Fitting a minibinder to a Paramecium autophagy-related protein

A protein surface that mixes oily side chains with lysines poses a chemical problem: a partner must cover the nonpolar parts while accommodating the charges beside them. This autophagy-related protein from Paramecium offered such a site, spread over helices, strands and loops. All structures and outcomes here were computed, and every statement about binding rests on a prediction of the interface, not a measurement.

Target sequence: MKFKYKIQNSYEQRTQQSFNLIEKHGQMIPVIIELVLKSRWLKEIFNKHKQFQKMIVRETISVQDLFNTLKYKYYPQMTPTFGIFIYVGGNKLLLHNSFPKSLKEFYEQNKDSDGWLYLALTFQECYG

Starting binder, 89 residues: MSEKEEKKIKKKIEKLYKKMDKILDKLEKALADEDGDEEFDKYSNEMKEVRLEVEEVAPDYYIGDERNVELRKRFYLLLQAMNKKRARR

Co-folded model of the target and the binder:
């Protein structure tokens, strides 16, 4: 998957932006969130949402806390049968065994060379 | 952005957070009401619109702001509680 933020911004721009956020807000992790909306129905549900979202989060929270933050952000737009699945860097499924890690450790292991942690959010209806 | 402009944005966000608090209080009341489903849905839609307004006004990092996360968590829990209430019927 190619992140829209990478398409719209040069490597130098992205690196400068992550650096500025880290310098301004110390002990924070810069994160790019992009929604992968494959169906027309998902596109209609999220049609008012930005193509990608920049956020910073405290490095001391757990990966579970980050997952929950994203869940709280997007759950109200979906039916209760939907699951949220996160792909780190767009290709590596975030597994529950990563949840206890501090975000600092997770970031250092998974950050892009431009200094951003890239997360692709997918939505899948879970029914029988 | 100047320090003065940041302060104005912060004040606007604070007003939106207070509005979110008030909507959440109304959602709690509607959840407790046996006949509150229509009001719950009304205030849920209002909450969704206010949350989008926060995202439109806020600097990028405000999405991870602890107050924002707390307000979103409270909304999530109320939605879960209403879903359970409806499933019980």
């Amino acid at each position: 998957m190619k992140f829209k933020y990478k398409i719209q911004n040069s490597y130098e721009q992205r690196t400068q932006q992550s650096f500025n956020l880290i310098e301004k807000h110390g002990q924070m992790i810069p994160v790019i969130i992009e929604l992968v909306l494959k169906s027309r129905w998902l596109k209609e549900i999220f049609n008012k949402h930005k193509q990608f979202q920049k956020m910073i989060v405290r490095e001391t929270i757990s990966v579970q806390d980050l997952f929950n933050t994203l869940k709280y952000k997007y759950y109200p737009q979906m039916t209760p049968t939907f699951g949220i699945f996160i792909y780190v860097g767009g290709n590596k499924l975030l597994l529950h065994n990563s949840f206890p890690k501090s975000l600092k450790e997770f970031y250092e292991q998974n950050k892009d060379s431009d200094g951003w942690l890239y997360l692709a959010l997918t939505f899948q209806e879970c029914y029988g | 952005m100047s320090e003065k402009e940041e302060k104005k944005i912060k004040k606007k966000i604070e007003k939106l957070y207070k509005k979110m608090d008030k909507i959440l209080d109304k959602l709690e009341k509607a959840l407790a009401d046996e006949d509150g489903d229509e009001e719950f849905d009304k205030y849920s839609n209002e909450m969704k619109e206010v949350r989008l307004e926060v995202e439109e006004v806020a600097p990028d990092y405000y999405i991870g702001d602890e107050r924002n996360v707390e307000l979103r968590k409270r909304f999530y829990l109320l939605l879960q509680a209403m879903n359970k209430k409806r499933a019980r019927r």

The first candidate carried I63N+G64P+N68E. Binder Ile63 had rested against target Gln53, Met55 and Lys73, Gly64 had grazed the strand around Ile56, and Asn68 had no steady partner. Predicted affinity was higher, making this the best design so far. Asn63 now met target Ile56, binder Tyr62 reached Gln53, and binder Tyr61 hydrogen-bonded to His25. Proline may have stiffened the loop, but no mutation could be credited alone.

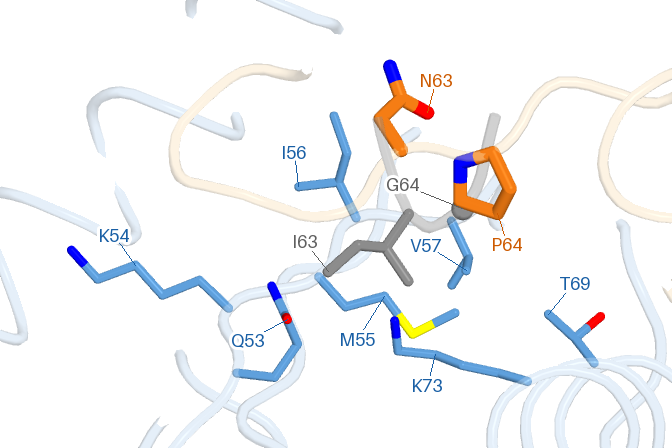
I63N+G64P near target Gln53, Met55 and Ile56, with old side chains gray, new ones orange and target residues blue. In every panel, a dashed line is a polar contact in that particular model; the description keeps to bonds found in a majority of the models.

K73I replaced a binder lysine that lay against target Tyr72. Predicted affinity was far lower, and the complex could not be placed reliably. Perhaps the long, flexible lysine lined the ring in a way that a shorter residue could not.

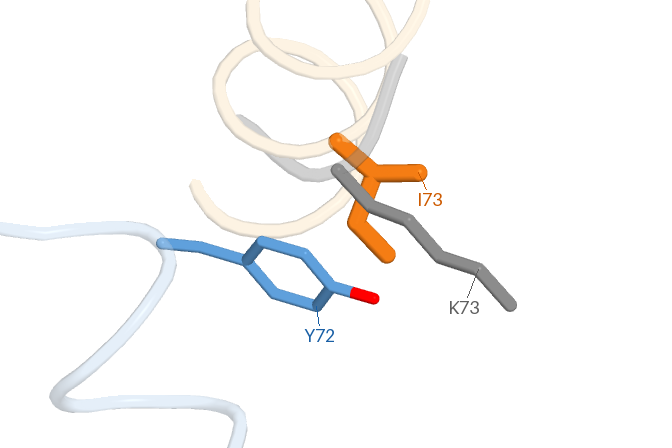
K73I beside target Tyr72.

R72K+K73N+L79N altered the binder's third helix, where Arg72 touched target Tyr72 and Lys73, binder Lys73 also met Tyr72, and Leu79 covered Pro76. The result was much lower predicted affinity, with no trustworthy arrangement. Losing the lysine again may have sufficed, although the other mutations could have contributed.

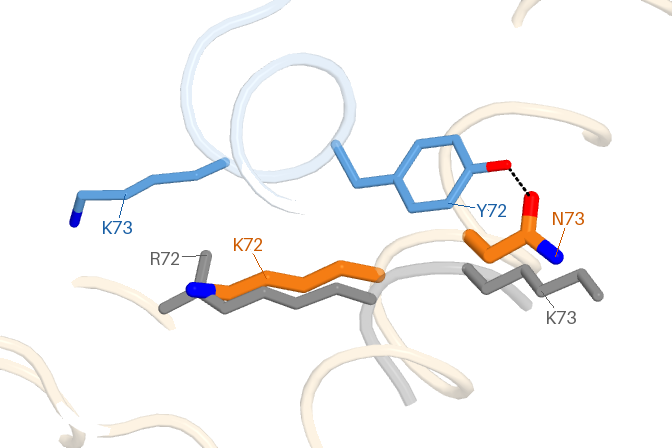
R72K+K73N near target Tyr72 and Lys73.

L52F enlarged a binder residue that then had no steady target contact. Predicted affinity was essentially unchanged, so the leucine stayed. The ring reached target Lys48 and His49, but binder Arg51 lost its hydrogen bond to Tyr72, possibly offsetting any gain.

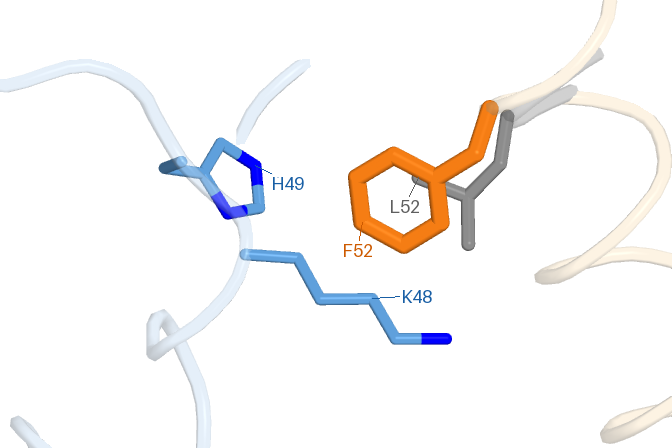
L52F with target Lys48 and His49.

Next came R51K+N63M+V69P. Binder Arg51 had hydrogen-bonded to the backbone of target Tyr72 and Lys73 and leaned on Pro76; Asn63 touched Ile56, and Val69 brushed Thr69 and Tyr72. This candidate had lower predicted affinity. Lys51 kept the charge without the hydrogen bonds, and although Met63 reached His25, the third helix lost contact with target Pro76 and Pro80. A proline in that helix may have distorted it.

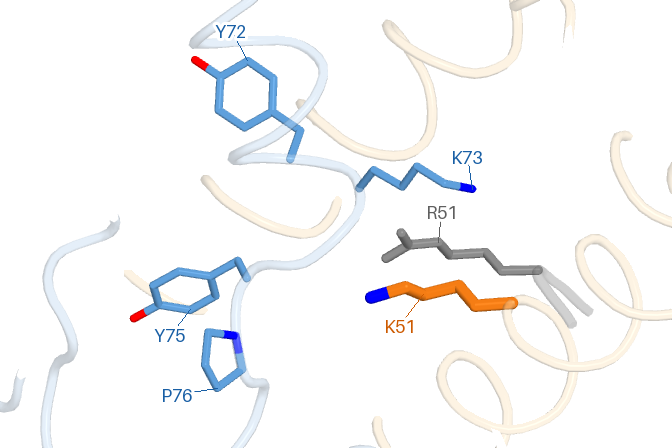
R51K near target Tyr72, Lys73 and Pro76.

In E6L+Y76K+N83Q, binder Glu6 had no steady partner, Tyr76 nestled among target Lys71, Tyr72 and Tyr75, and Asn83 touched Pro80. Predicted affinity was far lower, and no dependable pose emerged. Exchanging an aromatic ring for a positive charge beside target Lys71 was a plausible, though unisolated, cause.

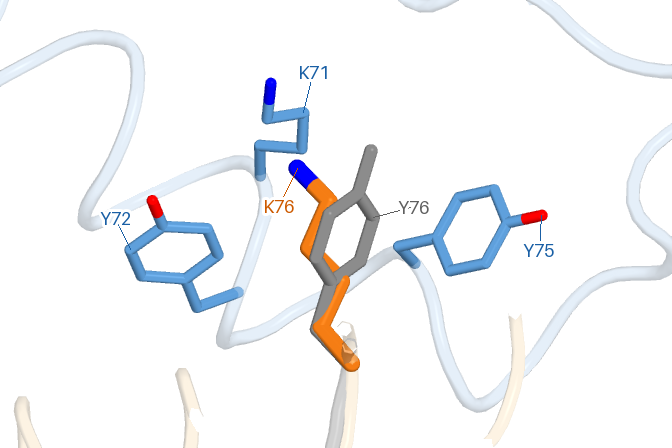
Y76K laid onto the earlier design's pose, with target Lys71, Tyr72 and Tyr75.

R51M removed the binder arginine that bonded to the backbone of target Tyr72 and Lys73. Predicted affinity was far higher, and this became the best design so far. Met51 only skimmed the target, but binder Lys48 settled onto Pro76, Leu52 met target Lys48 and His49, and binder Arg72 no longer crowded target Lys73. Shedding a positive charge near that lysine probably outweighed the lost hydrogen bonds, a relief that Lys51 could not have offered.

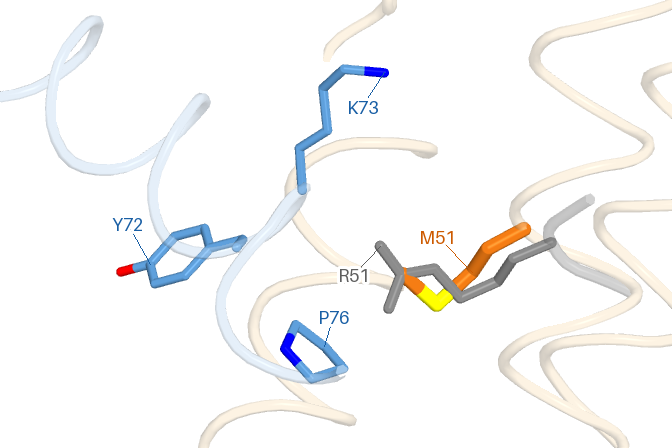
R51M near target Tyr72, Lys73 and Pro76.

Y62M+F75Y+N83F followed. Binder Tyr62 lay against target Gln53, Met55 and Lys73, its backbone hydrogen-bonded to Lys54 and Ile56; Phe75 touched Pro76, and Asn83 touched Pro80. Predicted affinity came out lower. All the replacements kept those contacts, so the cost may have been indirect: binder Lys48 eased off Pro76, and Arg72 again approached target Lys73.

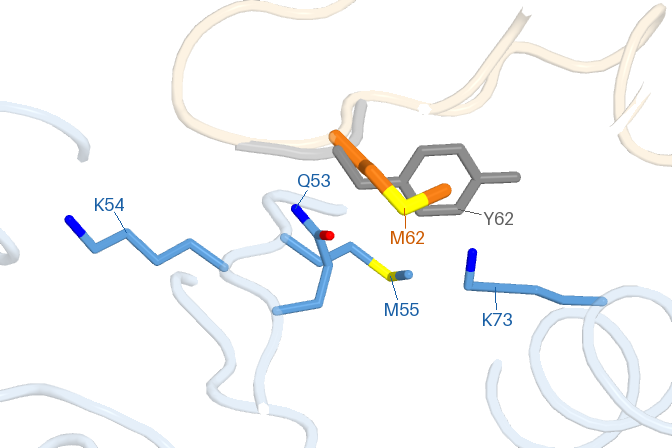
Y62M with target Gln53, Lys54, Met55 and Lys73.

K10E+D25E+N63I changed two binder residues without steady target contacts, along with Asn63, which touched Ile56. The candidate was lower in predicted affinity. Ile63 still met Ile56, but binder Lys48 fitted Pro76 less closely and Val69 left Tyr72, suggesting a small shift of the interface.

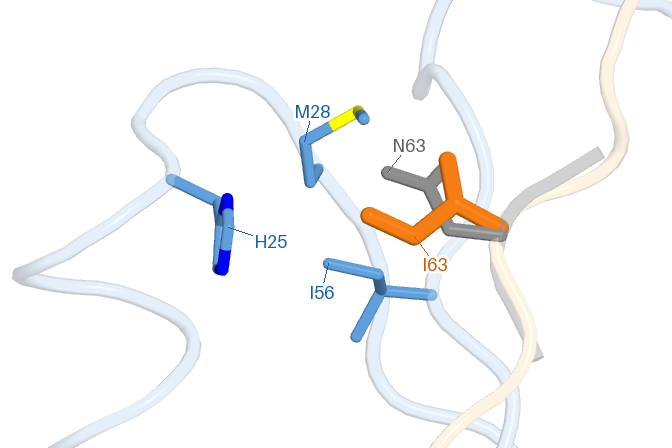
N63I near target His25, Met28 and Ile56.

Y62F+N63R+F75V involved the binder residues facing target Met55, Ile56 and Pro76, respectively. Predicted affinity proved far lower. Those contacts survived and Arg63 gained a hydrogen bond to His25, but binder Lys48 lost its bond to the Pro76 backbone. Valine may have covered the proline too thinly, or the added positive charge may have been unwelcome.

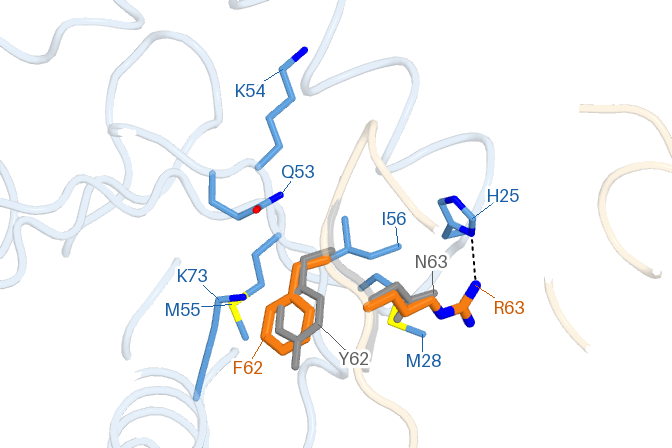
Y62F+N63R near target His25, Gln53, Met55 and Ile56.

D60T replaced a binder aspartate that just grazed target Gln53 and Lys54. Lower predicted affinity followed. Threonine made only glancing contact with Lys50 and Gln53, which explained little; the acid may have helped through longer-range attraction to the target's lysines.

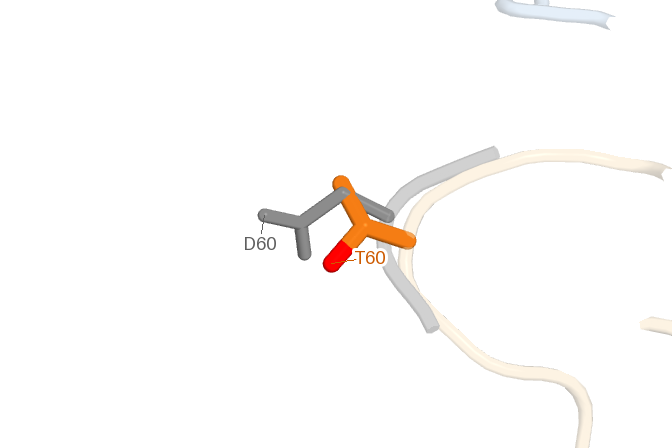
D60T, with no target residue close enough to be drawn.

Before E49D+Y61I+P64Y, binder Glu49 formed a salt bridge with target Lys48, Tyr61 spanned Leu21, His25, Lys54 and Ile56, and Pro64 touched Met55. With these mutations, predicted affinity was lower. The salt bridge and the His25 contact vanished, while Tyr64 reached Val57 and Thr69 and formed a backbone bond with Ile56. The loop's rearrangement may have cost more than it gained.

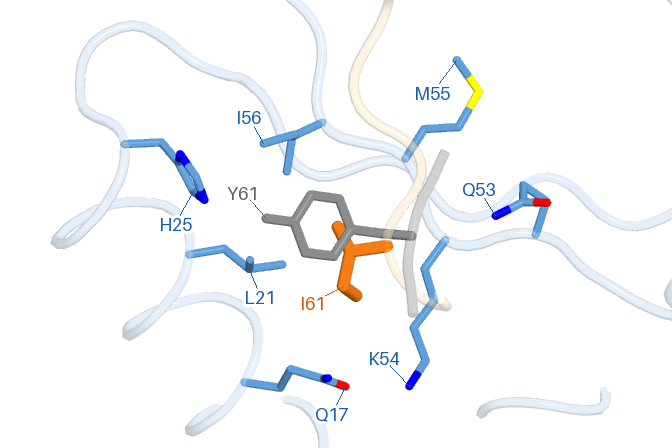
Y61I near target Leu21, His25, Lys54 and Ile56.

L52K+N63D+F75K placed charges where binder Leu52 met target Lys48 and His49, Asn63 met Ile56, and Phe75 met Pro76. Predicted affinity was much lower. Lys52 sat near the like charge of target Lys48, and both Lys75 and binder Lys48 were out of contact with Pro76. Repulsion and lost nonpolar cover probably acted together.

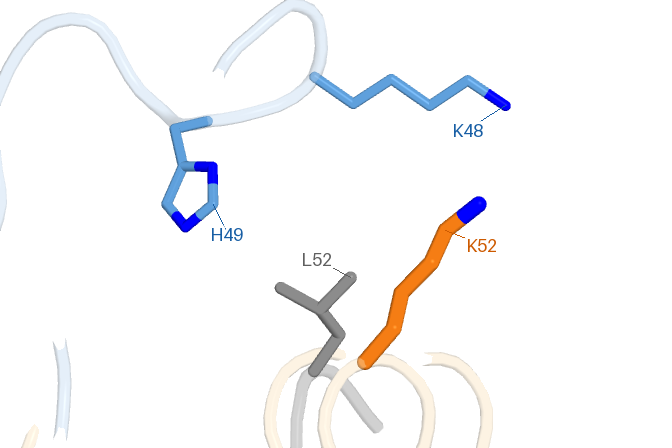
L52K beside target Lys48 and His49.

Y62M+P64Y+Y76I changed binder Tyr62 and Pro64, both against target Met55, and Tyr76, against Lys71, Tyr72 and Tyr75. Here predicted affinity was far lower. Tyr64 spread along the target strand, but Met62 lost Met55 and Lys73, and Ile76 traded Lys71 for Pro76. As with Y76K, removing the ring at 76 was a likely contributor.

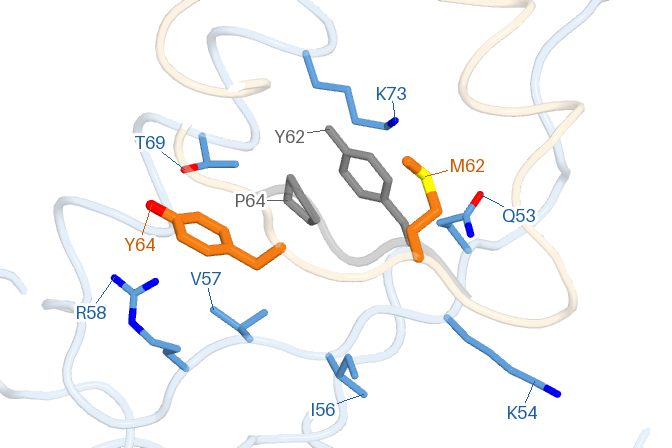
Y62M+P64Y near target Gln53, Ile56, Val57 and Thr69.

Y62I altered only the binder tyrosine touching target Gln53, Met55 and Lys73. Predicted affinity stayed about level, and the tyrosine was retained. Isoleucine lost Lys73 but preserved the other contacts and the backbone bonds to Lys54 and Ile56, suggesting that this position did not require a ring.

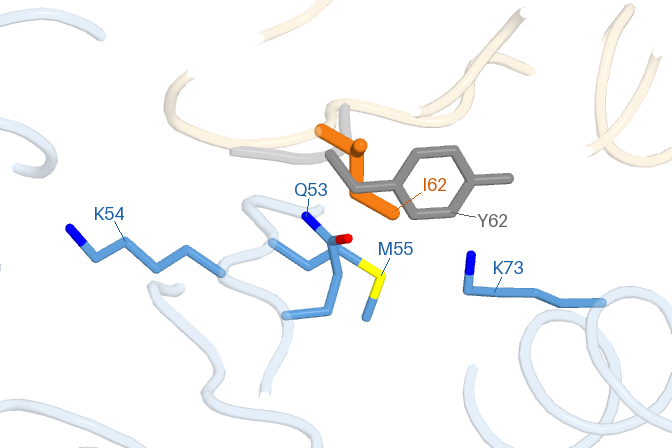
Y62I with target Gln53, Lys54, Met55 and Lys73.

E49K+Y61L+N83G replaced binder Glu49, paired with target Lys48; Tyr61, hydrogen-bonded to His25; and Asn83, against Pro80. Predicted affinity hardly moved, and the mutations were not kept. The salt bridge and hydrogen bond disappeared and Gly83 scarcely reached Pro80, but Leu61 touched Leu21, Lys54, Met55 and Ile56. Either the lost interactions mattered little or the new contacts compensated.

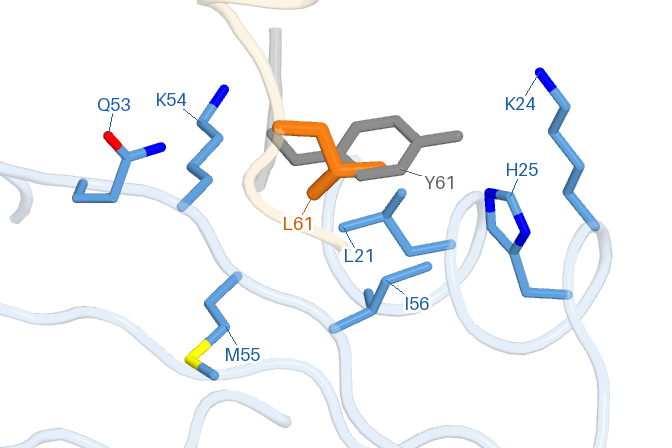
Y61L near target Leu21, His25, Met55 and Ile56.

The best design overall carried R51M+I63N+G64P+N68E, with a confidently modelled interface and far higher predicted affinity than the start.

Final sequence: MSEKEEKKIKKKIEKLYKKMDKILDKLEKALADEDGDEEFDKYSNEMKEVMLEVEEVAPDYYNPDEREVELRKRFYLLLQAMNKKRARR

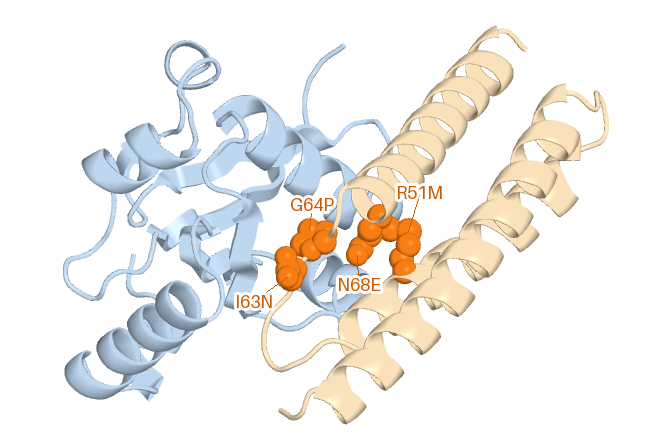
The final complex, with the target pale blue, the binder pale orange and side chains that differ from the start as orange spheres.

The predictions favored a binder that covered the target helix from Lys71 to Pro76. Binder Lys73 against Tyr72 had direct support, while an aromatic residue at 76 and nonpolar residues at 75 and 79 were supported only by combined mutations. Binder Lys48 and Glu55 supplied a backbone hydrogen bond to Pro76 and a salt bridge to target Lys73. Along the target strand, the favored loop had nonpolar bulk at 61 and 62, backbone bonds from residue 62, and Asn63 followed by Pro64, with aspartate preferred to threonine at 60.

The models also favored uncharged methionine over arginine at binder position 51, even at the price of hydrogen bonds. They argued against shortening binder Lys73 and, less directly, against a proline at 69 or new lysines at 52, 75 and 76, where the binder faced a surface already rich in positive charge.